# Reshaping an antibody against a bacterial archease

The target was a bacterial archease domain-containing protein: MSFYESIDDITADAGIRVRGSSVEEVICKAILATFNEITNIEVIEPEEEYILEVRSSLPYSLADIINEALVLHESKGFVAKECHVLELKEHLLRVKLKGGRFDPAKNESRLVIKAATYHRLRLEKEDGSYVAEVIFDI

The starting binder was an antibody Fv: VH: QVQLVQSGAEVKKPGASVKVSCKASGYTFTGFAMHWVRQAPGQGLEWMGRINPYYGGTKYAPRLQDRVTMTRDTSTSTVYMELSSLRSEDTAVYYCARDEVLSFDYWGQGTTVTVSS VL: DVVMTQSPLSLPVTLGQPASISCKSSQSLENSDGNNGLNWFQQRPGQSPRRLIYWASNRSSGVPDRFSGSGSGTDFTLKISRVEAEDVGVYYCMQDLRSPYTFGQGTRLEIK

Folding the sequences together gives this model.
């Protein structure tokens, strides 16, 4: 159920914290958590597919790829349900997202997210485990 | 650009402690773990541990964990490594290294610590 | 601890000839996504280490294409297709899949 934690601390920052056994898993969890903060992704049918790419480095590329996904949300109503990292290198992150369109008549409206920020952005490796934190502009 | 600038050389007697600093610039300090690696003269590299600069959490190599302490000061973007109960075999060059998740991409210039009686 | 064993430890090479360095780990370095937590560093005389290869086969930015890495699991190789004078130094493999991170003993490359 809870594949991530919401951040809502004393600074009033909004964000997410994710954990995984690989960097690829954490990247995908962060993207899906972003959309789950917007709406319940469990009820989204994966009818559309997009490939997104950014040429920045971690951890910045995590925020940059989320922002590319948020552009799809703004322009097409896209909500990611599934994620796969296609390629990860020093200056390249490419992902495949499967998802559906947000339907205001059916889908819950949770948070409006304007952007993922570099504020408090991190992705950390620890003994075969990874943690990422992303703070949103709302 | 990314720079890691370490404190100067130290000469210590056995039983003393040493504290080496590593000042980071050119990037968001709290976004990257910082590691310490040492190299005894004519020897290979030994990983000593790492610190999470945002939360201050640490992980140490087991054979050093009783003697090493890593701390940071986020206001100055500086990481510290303190090694206590020094022995002659602690004579080495000590490096800080930034972990960009995939591997260590930037290293400090190194700090020579000499332990002699 | 994961033991990293390099061979050879000393590697004299004629300029322009290829060089090959082996690194073997006591445990598999493959993560759950099939990537290997194996890195190669170069340390030129009097300098800090420099990353050459990450995830067994990916060249770091700015590293000449005469350097290549290969292997998976427990057996890894660094190759230099044509050794140049600037390649003199010590080469280390390192694993960062399991704490504590561990290095091979180093391979000293010299021009003969």
């Amino acid at each position: 159920m809870s594949f991530y934690e919401s951040i809502d601390d004393i600074t009033a920052d909004a964000g997410i914290r994710v954990r995984g056994s690989s960097v690829e898993e954490v990247i995908c969890k962060a993207i899906l958590a972003t959309f789950n903060e917007i709406t319940n992704i469990e009820v989204i049918e994966p009818e559309e597919e997009y490939i997104l790419e950014v040429r920045s480095s971690l951890p910045y590329s995590l925020a940059d790829i989320i922002n590319e996904a948020l552009v799809l949300h703004e322009s097409k109503g896209f909500v990611a349900k599934e994620c796969h990292v296609l390629e990860l290198k020093e200056h390249l992150l490419r992902v495949k997202l499967k998802g559906g369109r947000f339907d205001p008549a059916k889908n819950e409206s949770r948070l409006v997210i304007k952007a993922a920020t570099y504020h408090r952005l991190r992705l950390e490796k620890e003994d075969g485990s990874y943690v990422a934190e992303v703070i949103f502009d709302i | 650009q990314v720079q890691l600038v370490q404190s100067g050389a130290e000469v210590k007697k056995p039983g003393a402690s040493v504290k080496v600093s590593c000042k980071a610039s050119g990037y968001t300090f709290t976004g990257f773990a910082m590691h310490w690696v040492r190299q005894a003269p004519g020897q290979g590299l030994e990983w000593m541990g790492r610190i999470n600069p945002y939360y201050g959490g640490t992980k140490y190599a087991p054979r050093l964990q009783d003697r090493v302490t890593m701390t940071r000061d986020t206001s100055t973007s500086t990481v510290y490594m303190e090694l206590s109960s020094l022995r002659s075999e602690d004579t080495a060059v000590y490096y800080c290294a930034r972990d960009e998740v995939l591997s260590f991409d930037y290293w400090g210039q190194g700090t020579t610590v000499t332990v002699s009686s | 601890d994961v033991v990293m064993t390099q061979s050879p430890l000393s590697l004299p090479v004629t300029l322009g000839q290829p060089a090959s360095i082996s690194c073997k780990s006591s445990q598999s370095l493959e993560n759950s996504d099939g990537n290997n937590g194996l890195n190669w560093f170069q340390q030129r005389p009097g300098q800090s280490p420099r990353r050459l290869i990450y995830w067994a086969s990916n060249r770091s930015s700015g590293v000449p294409d005469r350097f290549s890495g290969s292997g998976s699991g427990t057996d890894f190789t660094l190759k230099i297709s044509r050794v140049e004078a600037e390649d003199v130094g010590v080469y280390y493999c390192m694993q960062d899949l399991r704490s504590p991170y561990t290095f091979g003993q180093g391979t000293r490359l010299e021009i003969k």

Numbering is sequential along each chain rather than following an antibody scheme. The target site combined hydrophobic residues (V23, L58, P59, Y60, L88, L121, L123) with many charged ones, including E24, E90, E124, K125 and D127. All structures and outcomes here were computed, and binding was never measured. Each trial modified the baseline, the best design up to that point.

## Trial 1: heavy-chain F to M at position 32 and N to A at 52; light-chain S to N at 32 and L to H at 97

Heavy-chain F32 rested against target P59 and Y60, and N52 hydrogen-bonded to target E124. Light-chain S32 bonded to target S21, while L97 grazed target G128.

Predicted binding hardly moved, so the baseline stayed. Heavy-chain M32 lost Y60 and A52 lost its bond, but heavy-chain T28 engaged Y60 further, perhaps compensating.

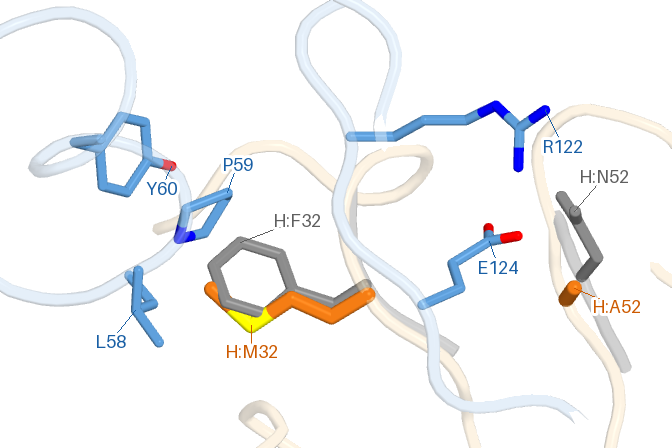
Heavy-chain F to M at position 32 and N to A at 52 (old gray, new orange), with target P59, Y60 and E124 (blue). Dashes in these pictures mark polar contacts in a single prediction; only those that persist from model to model count as bonds in the text.

## Trial 2: heavy-chain T to N at position 30 and E to R at 100

Heavy-chain T30 had no lasting contact, and E100 only brushed target L58. The pair was predicted to weaken binding greatly. R100 reached target S57 and L58 and formed a salt bridge with target E90, while N30 stayed unengaged. These contacts did not explain the loss.

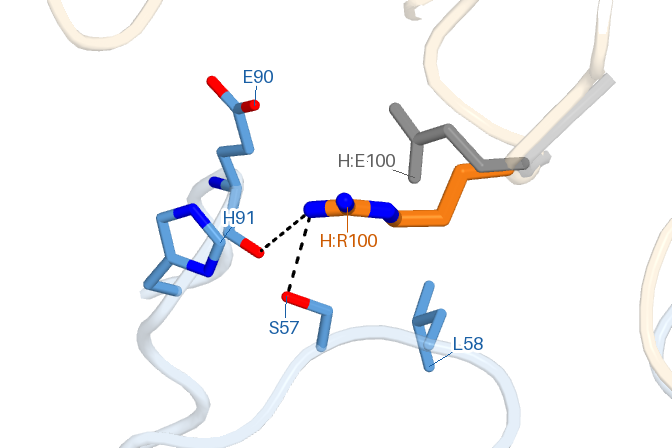
Heavy-chain E to R at position 100, with target S57, L58 and E90.

## Trial 3: light-chain D to S at position 33 and N to D at 35

Light-chain D33 hydrogen-bonded to target S22 but sat beside another acid, target E24, to which light-chain N35 bonded.

Predicted binding strengthened, and both substitutions were kept. S33 preserved the S22 bond without the charge. Relieved repulsion may have helped, although D35 put a new acid near E24.

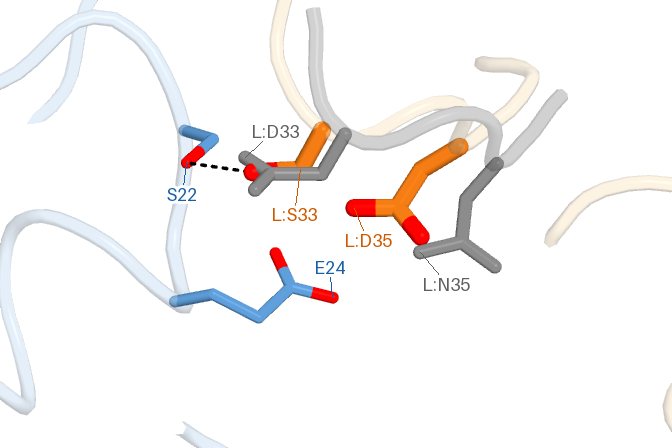
Light-chain D to S at position 33 and N to D at 35, with target S22 and E24.

## Trial 4: heavy-chain F to L at position 32, Y to Q at 55 and V to W at 101; light-chain S to L at 32

Heavy-chain F32 touched target P59 and Y60, Y55 met target R122 and E133, and V101 lay against target L123 and Y130. Light-chain S32 bonded to target S21.

Modelled binding weakened sharply. W101 spread over more surface, but the other three gave up their links to Y60, R122 and E133 and the S21 bond, possibly outweighing that gain.

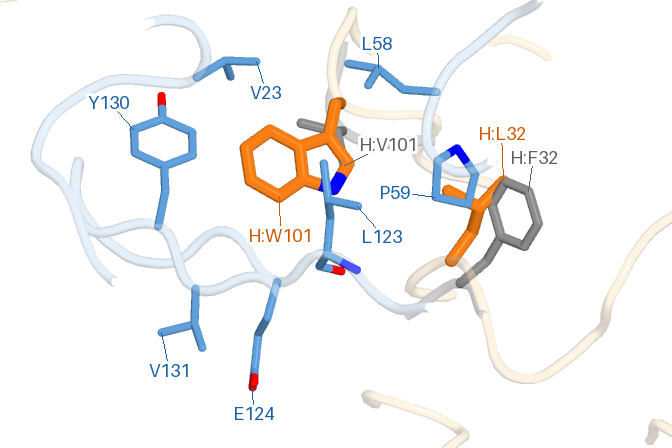
Heavy-chain V to W at position 101 and F to L at 32, with target L58, P59, L123 and Y130.

## Trial 5: heavy-chain N to Y at position 52; light-chain N to Y at 31

Heavy-chain N52 bonded to target E124, and light-chain N31 skimmed target S21 and S22. The prediction was much weaker binding. Y52 leaned on target R122 and E124 without a hydrogen bond, and light-chain S33 lost its S22 bond. The rings may have been too bulky for these polar spots.

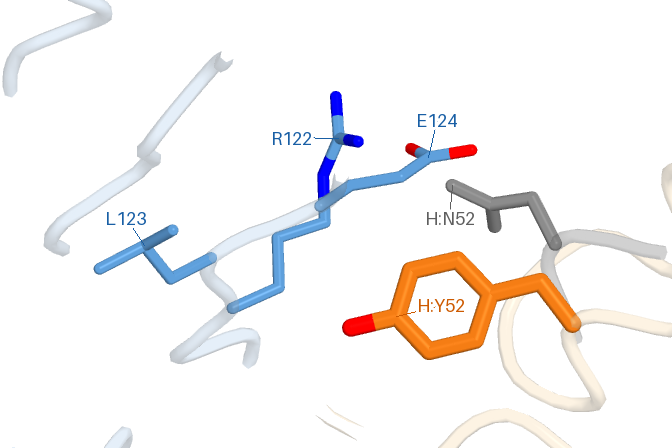
Heavy-chain N to Y at position 52, with target R122 and E124.

## Trial 6: heavy-chain N to R at position 52 and E to N at 100

Heavy-chain N52 bonded to target E124, while E100 grazed target L58 and E90. Together the substitutions were predicted to strengthen binding, and they entered the baseline.

R52 formed salt bridges with target E124 and E126, and N100 removed a negative charge near E90. Either could have suited this acidic surface.

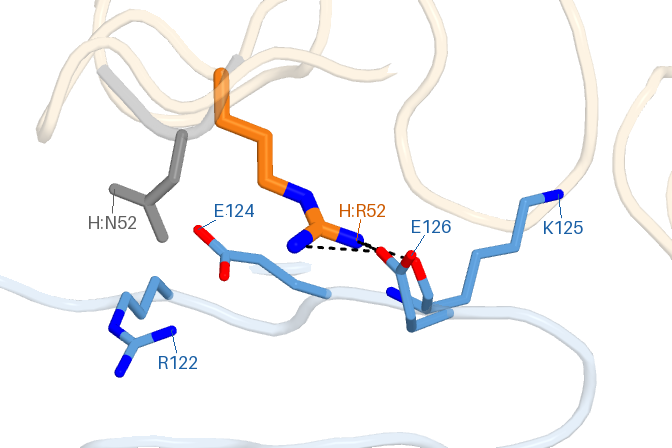
Heavy-chain N to R at position 52, with target E124, K125 and E126.

## Trial 7: heavy-chain G to I at position 31; light-chain Y to F at 54

Heavy-chain G31 scarcely reached target P59. Light-chain Y54, a framework residue, lay against target K89 and E90 and bonded to the E90 backbone.

Computed binding strengthened, making this the baseline. I31 nestled against target P59, Y60 and L121, while F54 lost K89 and the hydrogen bond. Covering the hydrophobic patch was the likelier benefit, though it was not tested alone.

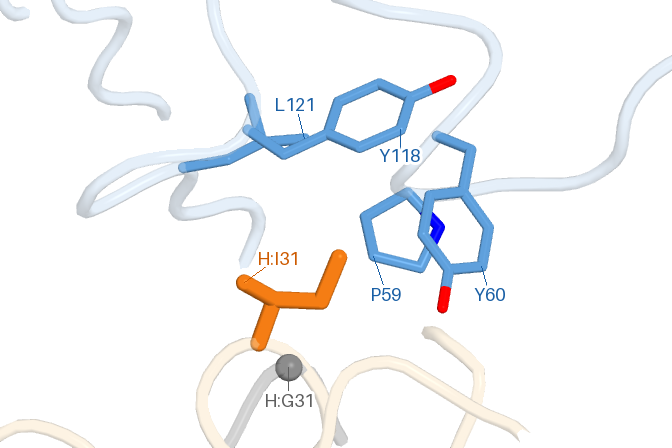
Heavy-chain G to I at position 31, with target P59, Y60 and L121.

## Trial 8: heavy-chain I to Y at position 31, F to N at 32 and R to N at 52; light-chain S to E at 33

Heavy-chain I31 and F32 covered target P59 and Y60, and R52 paired with target E124. Light-chain S33 bonded to target S22.

This set was predicted to weaken binding severely. Y31 added target Y118, but N32 nearly left the patch and E33 brought an acid beside target E24. Both were plausible costs.

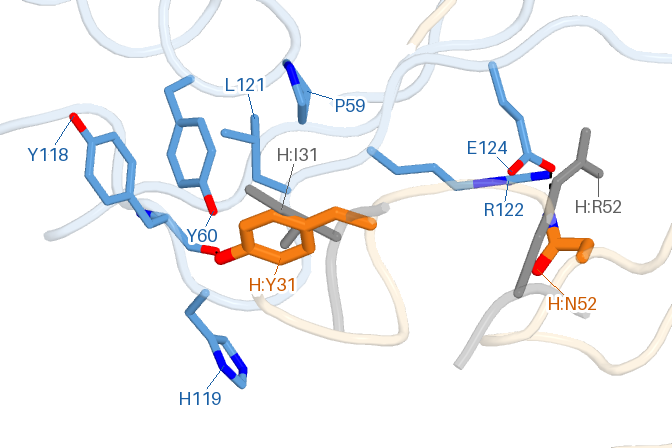
Heavy-chain I to Y at position 31 and R to N at 52, with target Y60, Y118 and E124.

## Trial 9: heavy-chain Y to T at position 27 and K to N at 59

Heavy-chain Y27 brushed target Y60, and K59 formed a salt bridge with target D127. Binding weakened in the prediction. Neutral N59 lost contact, and heavy-chain T28 lost its backbone bond to Y60; either may have mattered.

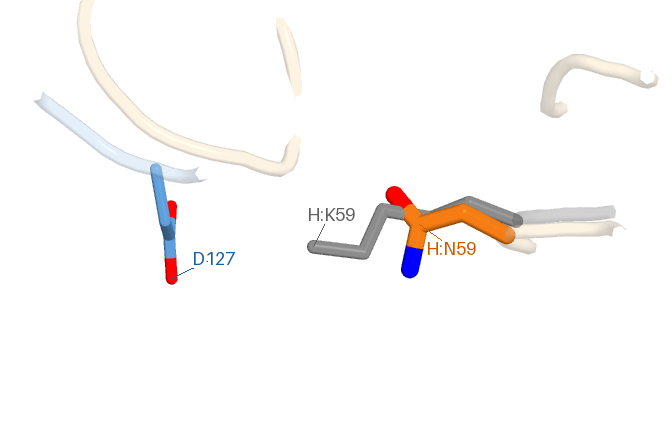
Heavy-chain K to N at position 59, with target D127.

## Trial 10: heavy-chain Y to F at position 54; light-chain L to W at 97

Heavy-chain Y54 rested on target R120, and light-chain L97 shared a backbone hydrogen bond with target G128. With predicted binding about level, neither substitution was kept. F54 added target H119 and W97 settled against G128, apparently for little benefit.

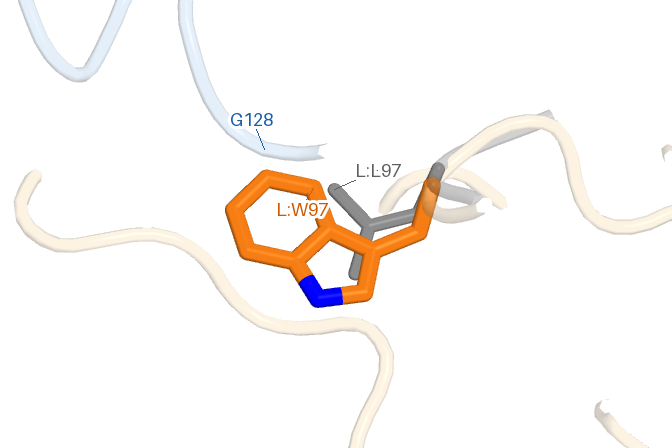
Light-chain L to W at position 97, with target G128.

## Trial 11: heavy-chain Y to F at positions 27 and 54 and L to I at 102; light-chain R to L at 98

Heavy-chain Y27 grazed target Y60, Y54 touched target R120, and L102 met target L58. Light-chain R98 skimmed target D127.

Modelled binding was similar, and the baseline stood. The conservative heavy-chain replacements retained their partners, which probably explained the tie, despite a new backbone bond from I102 to target K125.

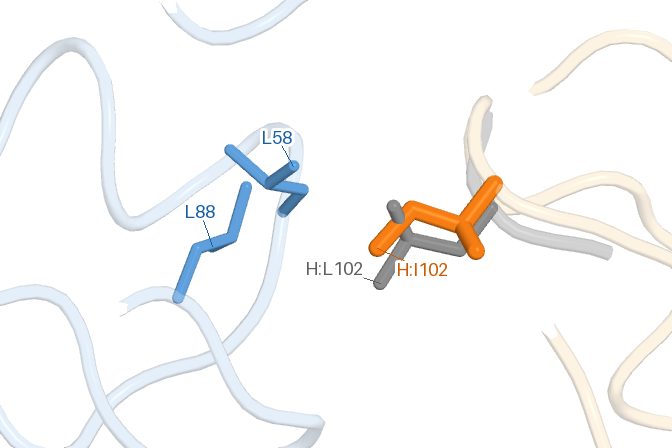
Heavy-chain L to I at position 102, with target L58 and L88.

## Trial 12: heavy-chain R to S at position 52; light-chain N to D at 31

Heavy-chain R52 made a salt bridge with target E124, and light-chain N31 lightly touched target S21, S22 and Y130. No clear change in binding was predicted. D31 sat near target E24, while S52 hydrogen-bonded to E124 and heavy-chain Y55 engaged target R122 and E133, perhaps offsetting the lost bridge.

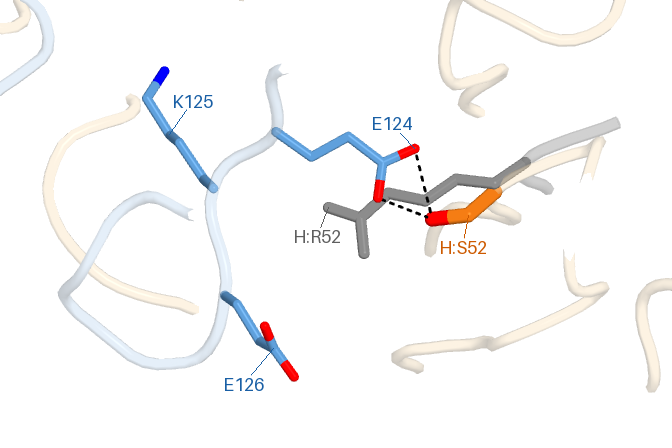
Heavy-chain R to S at position 52, with target E124, K125 and E126.

## Trial 13: heavy-chain R to A at position 52; light-chain R to H at 98

Heavy-chain R52, still in the baseline, held target E124 and the K125 backbone; light-chain R98 grazed target D127. Predicted binding held steady, and neither substitution was retained. A52 scarcely reached E124, but heavy-chain Y55 again gained target R122 and E133, suggesting the arginine was dispensable.

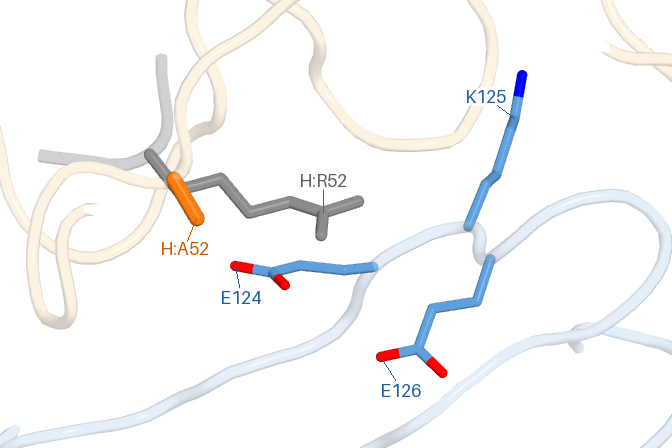
Heavy-chain R to A at position 52, with target E124, K125 and E126.

## Trial 14: heavy-chain L to E at position 102; light-chain W to P at 55, S to K at 60 and S to H at 61

Heavy-chain L102 touched target L58, and light-chain W55 covered target V23, E24 and L88. Light-chain S60 brushed target E90, which bonded to the S61 backbone.

The combination was predicted to weaken binding. P55 lost contact and E102 made only glancing ones, so uncovering hydrophobic surface was a likely cause.

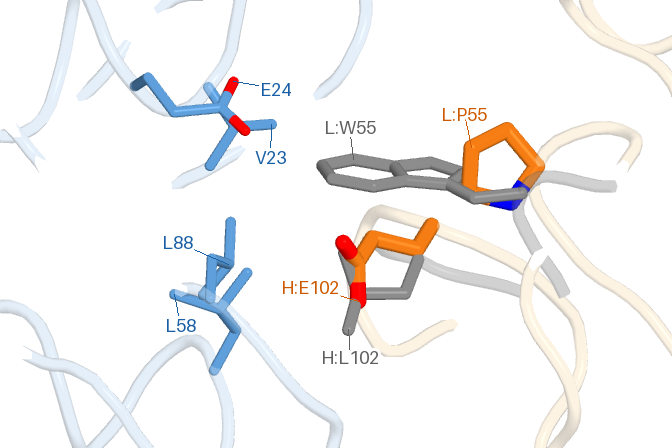
Heavy-chain L to E at position 102 and light-chain W to P at 55, with target V23, L58 and L88.

## Trial 15: heavy-chain R to N at position 52; light-chain N to D at 31, F to Y at 54 and L to W at 97

Heavy-chain R52 paired with target E124. Light-chain N31 grazed target S22, F54 touched target E90, and L97 bonded to the target G128 backbone.

Stronger binding was predicted, and all four were kept. N52 hydrogen-bonded to E124. On the light chain, Y54 regained target K89 and the E90 backbone bond, D31 pressed against S22, and W97 covered target G128 and Y130. Restored hydrogen bonding and wider packing may have worked together.

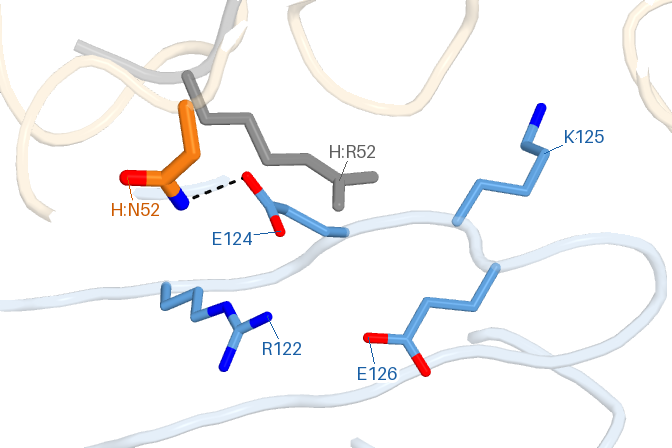
Heavy-chain R to N at position 52, with target R122, E124 and K125.

## Trial 16: heavy-chain F to P at position 32, N to H at 52 and L to F at 102; light-chain Y to H at 54

Heavy-chain F32 covered target P59 and Y60, N52 bonded to target E124, and L102 met target L58. Light-chain Y54 held target K89 and E90.

Computed binding weakened. F102 added target L88 and E90, but P32 largely left its patch and neither histidine kept its predecessor's hydrogen bond, probably the greater cost.

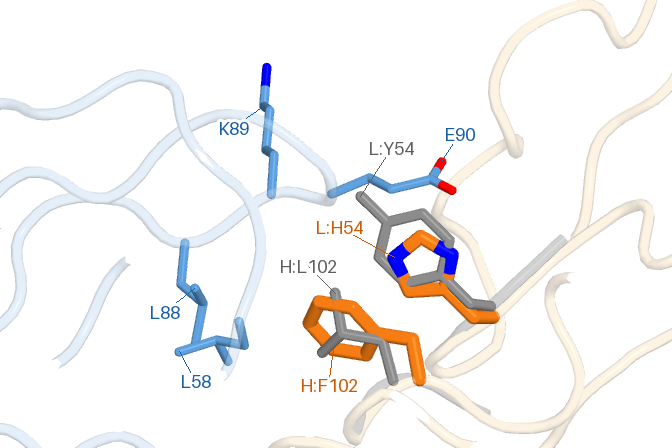
Heavy-chain L to F at position 102 and light-chain Y to H at 54, with target L58, L88, K89 and E90.

## The resulting design

Trial 15 gave the best design, predicted to bind far more strongly than the start: VH: QVQLVQSGAEVKKPGASVKVSCKASGYTFTIFAMHWVRQAPGQGLEWMGRINPYYGGTKYAPRLQDRVTMTRDTSTSTVYMELSSLRSEDTAVYYCARDNVLSFDYWGQGTTVTVSS VL: DVVMTQSPLSLPVTLGQPASISCKSSQSLEDSSGDNGLNWFQQRPGQSPRRLIYWASNRSSGVPDRFSGSGSGTDFTLKISRVEAEDVGVYYCMQDWRSPYTFGQGTRLEIK

It differed from the start by heavy-chain I31 and N100 and light-chain D31, S33, D35 and W97.

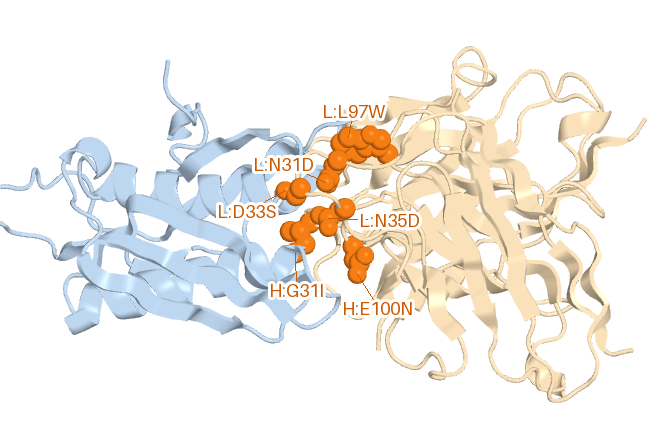
The final complex, with the target pale blue, the binder pale orange and changed side chains as orange spheres.

## What this target wants

The predictions favored hydrophobic cover: heavy-chain I31 and F32 over target P59 and Y60, heavy-chain V101 and L102 around target L58, and light-chain W55 on target V23 and L88.

Around these, they favored polar partners: light-chain serines at 32 and 33 for target S21 and S22, light-chain R51 and Y54 for target E90, and light-chain D96 for target K125. Heavy-chain position 52, facing target E124, accepted N, R, S or A.

Because substitutions always came in groups, the warnings are inferences. Weaker predicted binding accompanied rings at heavy-chain 52, leucine, asparagine or proline at heavy-chain 32, arginine at heavy-chain 100, glutamate at light-chain 33, and loss of light-chain W55. Acids near target E24 were tolerated at light-chain 31 and 35, and extra contacts alone did not guarantee a better prediction.